# Antibody Fv variants against a competence-specific genes regulator

The starting design is an antibody Fv modelled against the competence-specific genes regulator of Gammaproteobacteria, with its CDR-H3 loop lying across a hydrophobic patch. All structures and outcomes here come from computation, not from experiment.

Target: MSDFSDFLREQFSHLGDVSVRRMFGGAGLFCDGLMFALVADEVVYLKVDDHNRAAFEEKELEPFVYQRKAQPVTLSYHRAPEEIFDDPDAARYWGRLALDAAVRGRKT

Starting design: VH: EVQLVESGGGLVQPGRSLRLSCTASGFTLKDDIMDWVRQAPGKGLEWVAEIQNEAKNYHTEYAESVKGRFTISRDDSKSIVYLQMNSLRTEDTALYYCTRFAIGDDGDRGLIFDIVWGKGTTVTVSS VL: DIQMTQSPSSVSASVGDRVTITCRASQSISNELNWYQQKPGKAPKLLIYKASNLKSGVPSRFSGSGSGTDFTLTISSLQPEDFASYFCQQEYSAVTTFGGGTKVEME

Backbone model:
């Protein structure tokens, strides 16, 4: 894994055991087997659902879009605020928002 | 494991009809985009048709060579995609593949991205 | 339709060799190109999407590069299981099209 992946694993370590898996030409960040973040082109995207969407929209954090046949496929992952890279409290807050969304989306 | 199994192929005379089925297993067909692709003997691959998911109102697209004769449809509750082929011609002779484009959450395990091909079913149109 | 011209049509190689396969599109397709591997009697398998993104589970000896009209698939050190046919696919237009394929066979 890259130095960036190691950095992100550390930045989100407050959530628990964070692991990194290669996917989407970048990486997925997992906690307890649940994916809560996507990394593509060195941009971090966090899991979003109906409960946490307002926080992301308030900061105008755009969703990840996969372009296919001139038709966008919008994913439920939105850009993380830049402050997660420099502020551990921000990384914890936004990481928790994302992980909570992943937990709510878990089917049992 | 994700699998696509095509069926319904066979030998048929020109002008007749066949219905191909693509049965999906190892996942629930819902948000997936599904296509048919064919390969004539000794020829390259040719895209035939595509059907979108419910979010895109099941919009369909067809290659010009089959438009008006072929109809793609899906029954998500049965995890089956169909290709109704009417007015068959000898140039429709091919191995027909079903393909799955999947991107998005698959239940509770995170994002999935894949393009999966079935094994194909052979259609021979001959007098 | 966007024509995909793939070369070479076949290559003879030995285990450990570096193998390079190219696709050229008749117009720019940005990076919307996929690479597949197909063994005789088997379904195609996705290797690379969006020109350079390795599908999960694909060995790192496979890599893709290019954008616009010229694209390359590289196998850095050929393994016995890599003897197969390879083909490219553009997904830029609503009508997707494929390269003619490249058979990689044992020398």
């Amino acid at each position: 894994m890259s130095d960036f992946s190691d950095f992100l694993r550390e930045q989100f370590s407050h959530l628990g055991d964070v692991s990194v898996r290669r996917m989407f030409g970048g990486a997925g960040l997992f906690c307890d087997g649940l994916m809560f973040a996507l990394v593509a082109d060195e941009v971090v995207y966090l899991k979003v659902d109906d409960h946490n969407r307002a926080a992301f929209e308030e900061k105008e954090l755009e969703p990840f879009v996969y372009q296919r046949k001139a038709q966008p496929v919008t994913l439920s992952y939105h850009r993380a605020p830049e402050e997660i890279f420099d502020d551990p409290d921000a990384a914890r807050y936004w990481g928790r928002l994302a992980l909570d969304a992943a937990v709510r989306g878990r089917k049992t | 494991e994700v699998q696509l199994v095509e069926s319904g192929g066979g030998l048929v005379q020109p002008g007749r009809s066949l219905r191909l089925s693509c049965t999906a297993s190892g996942f629930t067909l819902k948000d997936d985009i599904m296509d048919w692709v064919r390969q004539a003997p000794g020829k390259g691959l040719e895209w035939v048709a595509e059907i979108q998911n419910e979010a895109k109102n099941y919009h369909t697209e067809y290659a010009e060579s089959v438009k008006g004769r072929f109809t793609i449809s899906r029954d998500d509750s049965k995890s089956i995609v169909y290709l109704q082929m009417n007015s068959l011609r000898t140039e429709d002779t091919a191995l027909y593949y079903c393909t799955r484009f999947a991107i998005g959450d698959d239940g509770d395990r995170g994002l999935i991205f894949d393009i999966v091909w079935g094994k194909g079913t052979t259609v021979t149109v001959s007098s | 339709d966007i024509q995909m011209t793939q070369s070479p049509s076949s290559v003879s190689a030995s285990v450990g060799d570096r193998v390079t396969i190219t696709c050229r599109a008749s117009q720019s397709i940005s990076n919307e190109l996929n690479w597949y591997q197909q063994k005789p009697g088997k379904a195609p398998k996705l290797l690379i999407y969006k020109a350079s993104n390795l599908k999960s589970g694909v060995p790192s000896r496979f890599s893709g590069s290019g954008s616009g009209t010229d694209f390359t698939l590289t196998i850095s050190s050929l393994q016995p299981e890599d003897f197969a046919s390879y083909f490219c696919q553009q997904e830029y237009s609503a009508v997707t099209t494929f390269g003619g394929g490249t058979k990689v066979e044992m020398e």

Numbering is sequential along each chain, and binder residues are marked heavy or light. Heavy I103, L111 and F113 and light Y49 gather around target F24, while heavy F101 and light K50 rest against target Y66. Heavy D35, heavy E50 and light E91 form salt bridges with the target's R68–K69 pair, and heavy D105 forms one with target K47. Each trial is compared with the parent sequence, the best design so far.

1. What does heavy L111P/I112L do to the binder's affinity for the target? It lowers the predicted affinity. In the parent sequence, heavy L111 nestles among target F24, M35, L38, L75 and Y77, and heavy I112 grazes target F24. The variant cannot be placed reliably, so disruption of this packing is only a possible explanation.

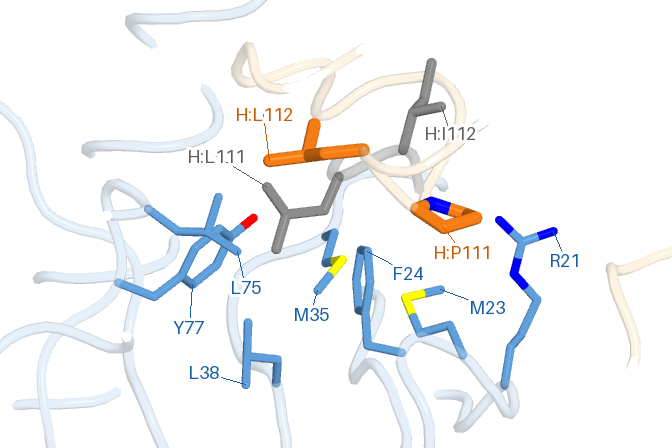
Heavy L111P/I112L near target F24, M35 and Y77, with old side chains gray, new ones orange and target residues blue. Only one of the repeated predictions is pictured each time, with dashes for its possible hydrogen bonds; a bond that most other predictions lack is treated as absent in the text.

2. Is the heavy R109D/L111P variant a stronger binder? No, it is predicted to bind about as well, and the parent sequence stays. Heavy R109 only brushes target F30, whereas the aspartate forms a salt bridge with target R21. The proline loses target L38, but heavy D105 and D106 gain contacts with target S76 and K107, respectively. Polar gains may offset poorer packing.

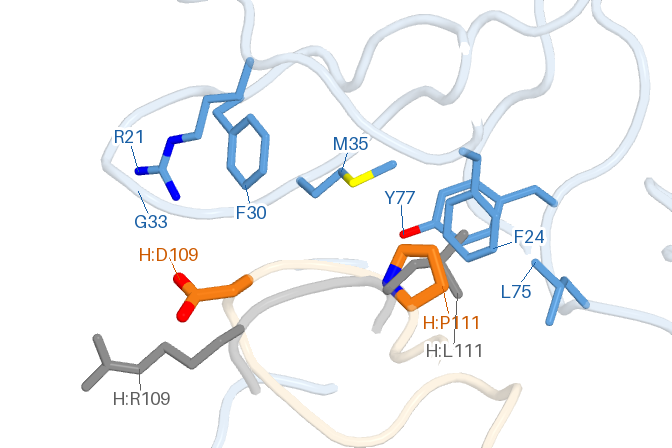
Heavy R109D/L111P with target R21, F24, F30 and M35.

3. What is the net effect on binding of heavy I33Y/I103R? A large predicted loss. Heavy I33 hardly meets target R68, but heavy I103 sits against target F24, Y66, V73 and L75. A charge probably suits that nonpolar patch poorly, although the variant has no dependable structure and the tyrosine may also contribute.

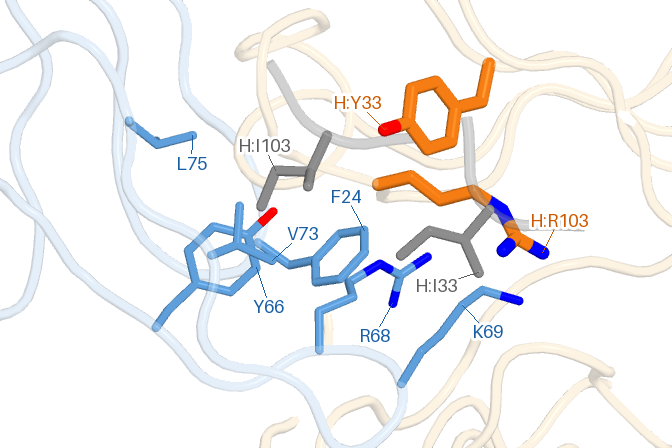
Heavy I33Y/I103R with target F24, Y66, R68 and L75.

4. What does heavy D108E/light T96S do to affinity? It raises the predicted affinity greatly, and both mutations are carried forward. Heavy D108 skims target L34, R106 and K107, while the glutamate's backbone hydrogen-bonds to target R21. Heavy G107 gains a backbone hydrogen bond with target M35, and light position 96 eases off target K69. CDR-H3 may be better seated, but neither mutation can be credited alone.

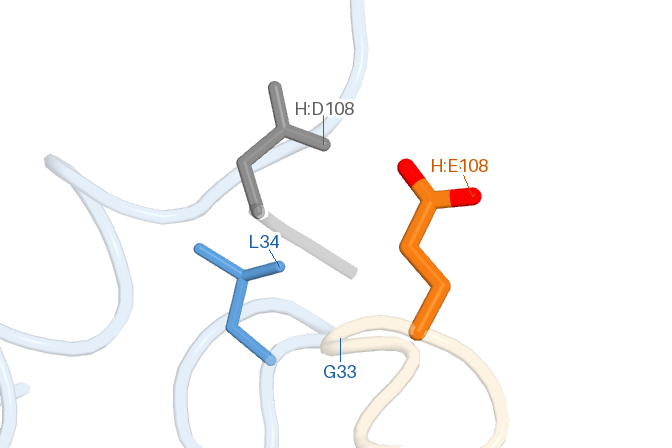
Heavy D108E near target G33 and L34, with the old binder laid onto the new pose.

5. Is the heavy E108D/F113Y variant a stronger binder? No, it is predicted to be weaker. Heavy position 108 trades its bond with target R21 for one to the backbone of target K107, and heavy G107 loses its bond with target M35. The tyrosine keeps target Y66 but gives up target F24, so either mutation could be responsible.

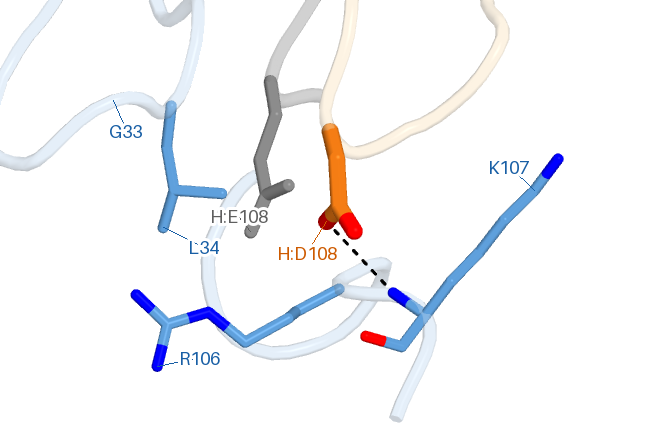
Heavy E108D with target L34, R106 and K107.

6. What is the net effect of heavy G107S/light E32D? A predicted gain in binding, making this the parent sequence. The serine retains the backbone pairing with target M35 and adds a hydrogen bond to the backbone of target A102, in a helix. That may outweigh the bonds lost between light position 32 and target K69, and between heavy E108 and target R21.

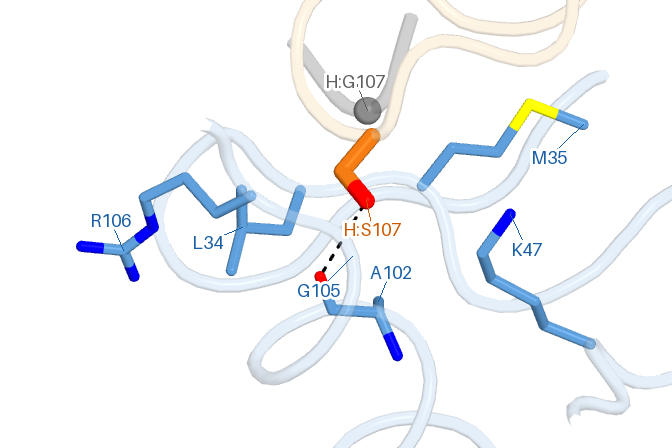
Heavy G107S with target M35, A102 and R106.

7. What does heavy S107G do to affinity? It lowers the computed affinity. Glycine still pairs with the backbone of target M35, but the bond to target A102 disappears. Because this mutation stands alone, it supports a useful role for the serine hydroxyl.

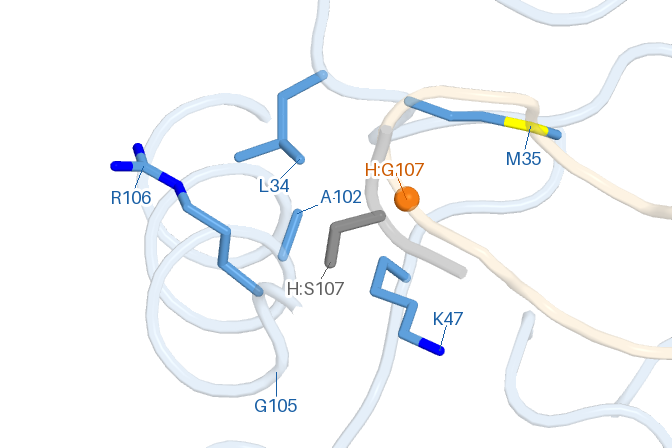
Heavy S107G with target M35, A102 and R106.

8. Is the heavy F113L variant a stronger binder? Yes, it is predicted to be stronger, and the leucine is kept. Both side chains lie against target F24 and Y66, and heavy Q52 now meets target Q71. The smaller leucine may fit these rings more comfortably, though the contacts do not settle why.

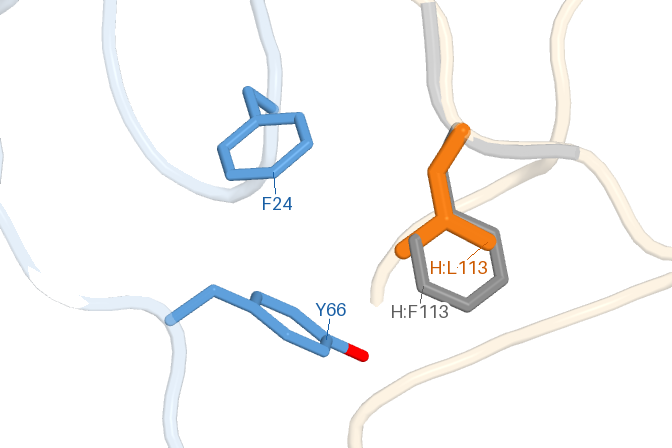
Heavy F113L beside target F24 and Y66.

9. What is the net effect of heavy L113Y/light A94L? A loss in modelled binding. The tyrosine still reaches target F24 and Y66, and light position 94 remains peripheral. Despite gains elsewhere, heavy Q52, F101 and I103 lose target Q71, Y66 and L75, respectively. The bulkier ring may displace its neighbors.

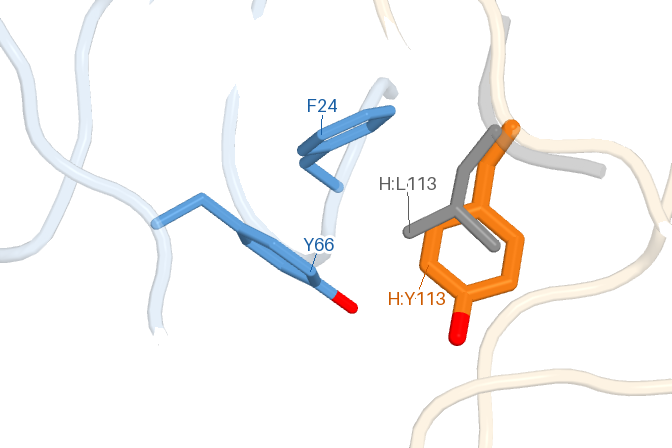
Heavy L113Y beside target F24 and Y66.

10. What does heavy S107G/E108Y do to affinity? It is expected to lower it. The tyrosine keeps contact with target R106 and adds target L34 and R21, but glycine forfeits the serine's hydrogen bond to target A102 and its packing there and at target R106. Given trial 7, losing the serine is a plausible cause.

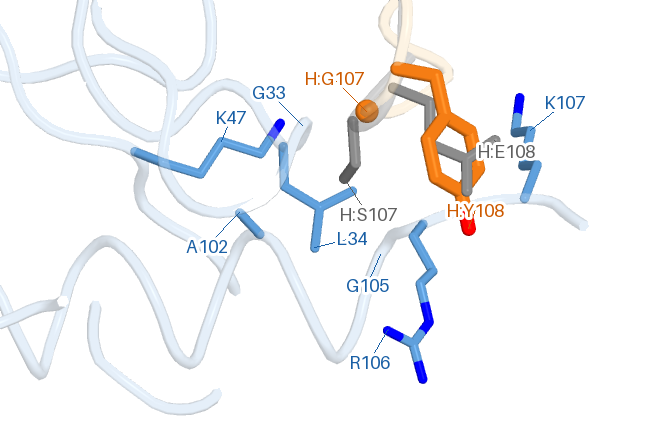
Heavy S107G/E108Y with target L34, A102 and R106.

11. Is the heavy L113I/light Y92V variant a stronger binder? No, it is predicted to be far weaker. The isoleucine retains target F24 and Y66, and light position 92 still only grazes target K69 and A70. Heavy Q52 and S107 lose some packing, but the contacts do not explain so large a drop.

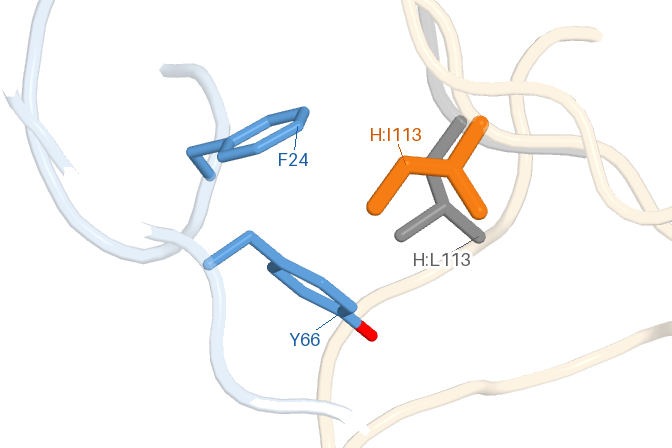
Heavy L113I beside target F24 and Y66.

12. What is the net effect of heavy G110R? A large loss in predicted binding. The glycine lightly touches target M23, F30 and M35, whereas arginine puts a positive charge near target R21. Heavy S107 also loses its hydrogen bonds with target M35 and A102. Repulsion and added bulk probably unseat this stretch of the loop.

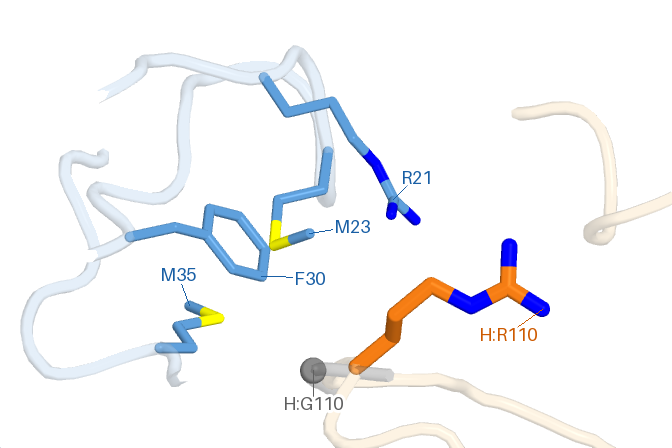
Heavy G110R with target R21, M23, F30 and M35.

13. What does heavy D105E/L111I do to affinity? It raises the predicted affinity, and both mutations are kept. The longer glutamate preserves the salt bridge with target K47, lies along target L75, S76 and Y77, and hydrogen-bonds to the backbone of target S76. The isoleucine stays in the hydrophobic patch, exchanging target M23 for L75. Either could account for the gain.

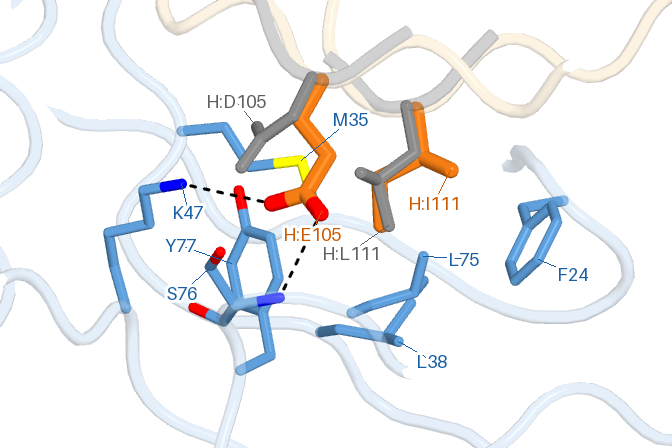
Heavy D105E/L111I with target F24, K47, L75, S76 and Y77.

14. Is the heavy I33V/I103R variant a stronger binder? No, its modelled binding is far weaker. Heavy position 33 remains marginal, while the arginine keeps target V73 and L75 but loses target F24 and Y66. Together with trial 3, this suggests that heavy position 103 needs a nonpolar side chain, though arginine is never tested alone.

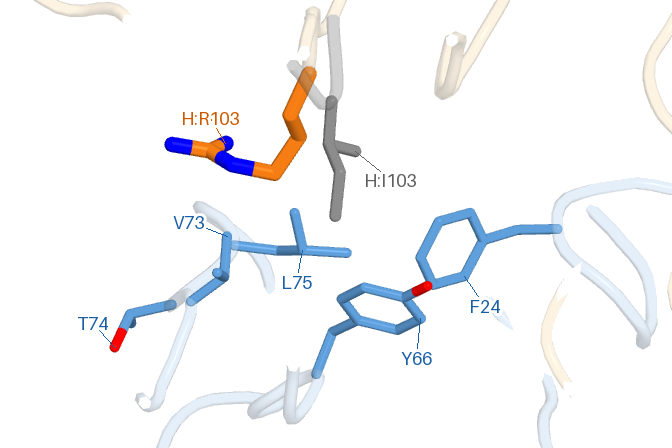
Heavy I103R with target F24, Y66, V73 and L75.

The best design overall comes from trial 13 and ranks far above the start, with a confidently predicted interface. It carries heavy D105E/G107S/D108E/L111I/F113L and light E32D/T96S.

Final design: VH: EVQLVESGGGLVQPGRSLRLSCTASGFTLKDDIMDWVRQAPGKGLEWVAEIQNEAKNYHTEYAESVKGRFTISRDDSKSIVYLQMNSLRTEDTALYYCTRFAIGEDSERGIILDIVWGKGTTVTVSS VL: DIQMTQSPSSVSASVGDRVTITCRASQSISNDLNWYQQKPGKAPKLLIYKASNLKSGVPSRFSGSGSGTDFTLTISSLQPEDFASYFCQQEYSAVSTFGGGTKVEME

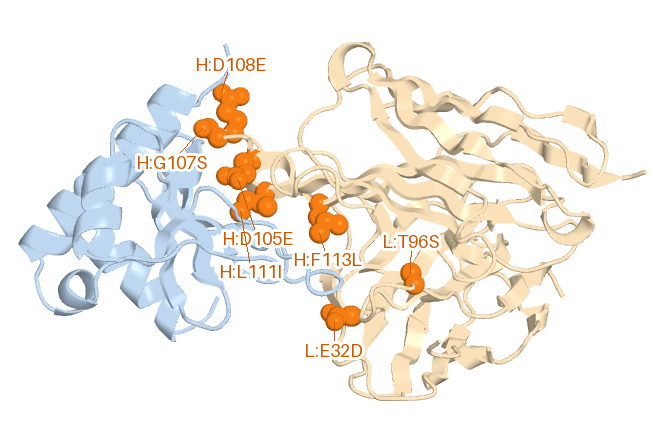
The whole final complex, with the target pale blue, the binder pale orange and side chains that differ from the start as orange spheres.

The predictions favor aliphatic side chains on the patch around target F24, Y66 and L75: heavy I103, I111 and L113. They also favor serine at heavy 107, bonding to the target backbone, and glycine over arginine at heavy 110. Glutamates at heavy 105 and 108, near target K47 and R21, appear in improved variants, though only alongside other mutations. Acidic heavy D35, heavy E50 and light E91 engage target R68 and K69, but no trial varies them.

The predictions argue against arginine at heavy 110 and, less directly, at heavy 103. Tyrosine or isoleucine at heavy 113 and proline at heavy 111 also merit caution, since none of the paired mutations containing them improves on its parent sequence.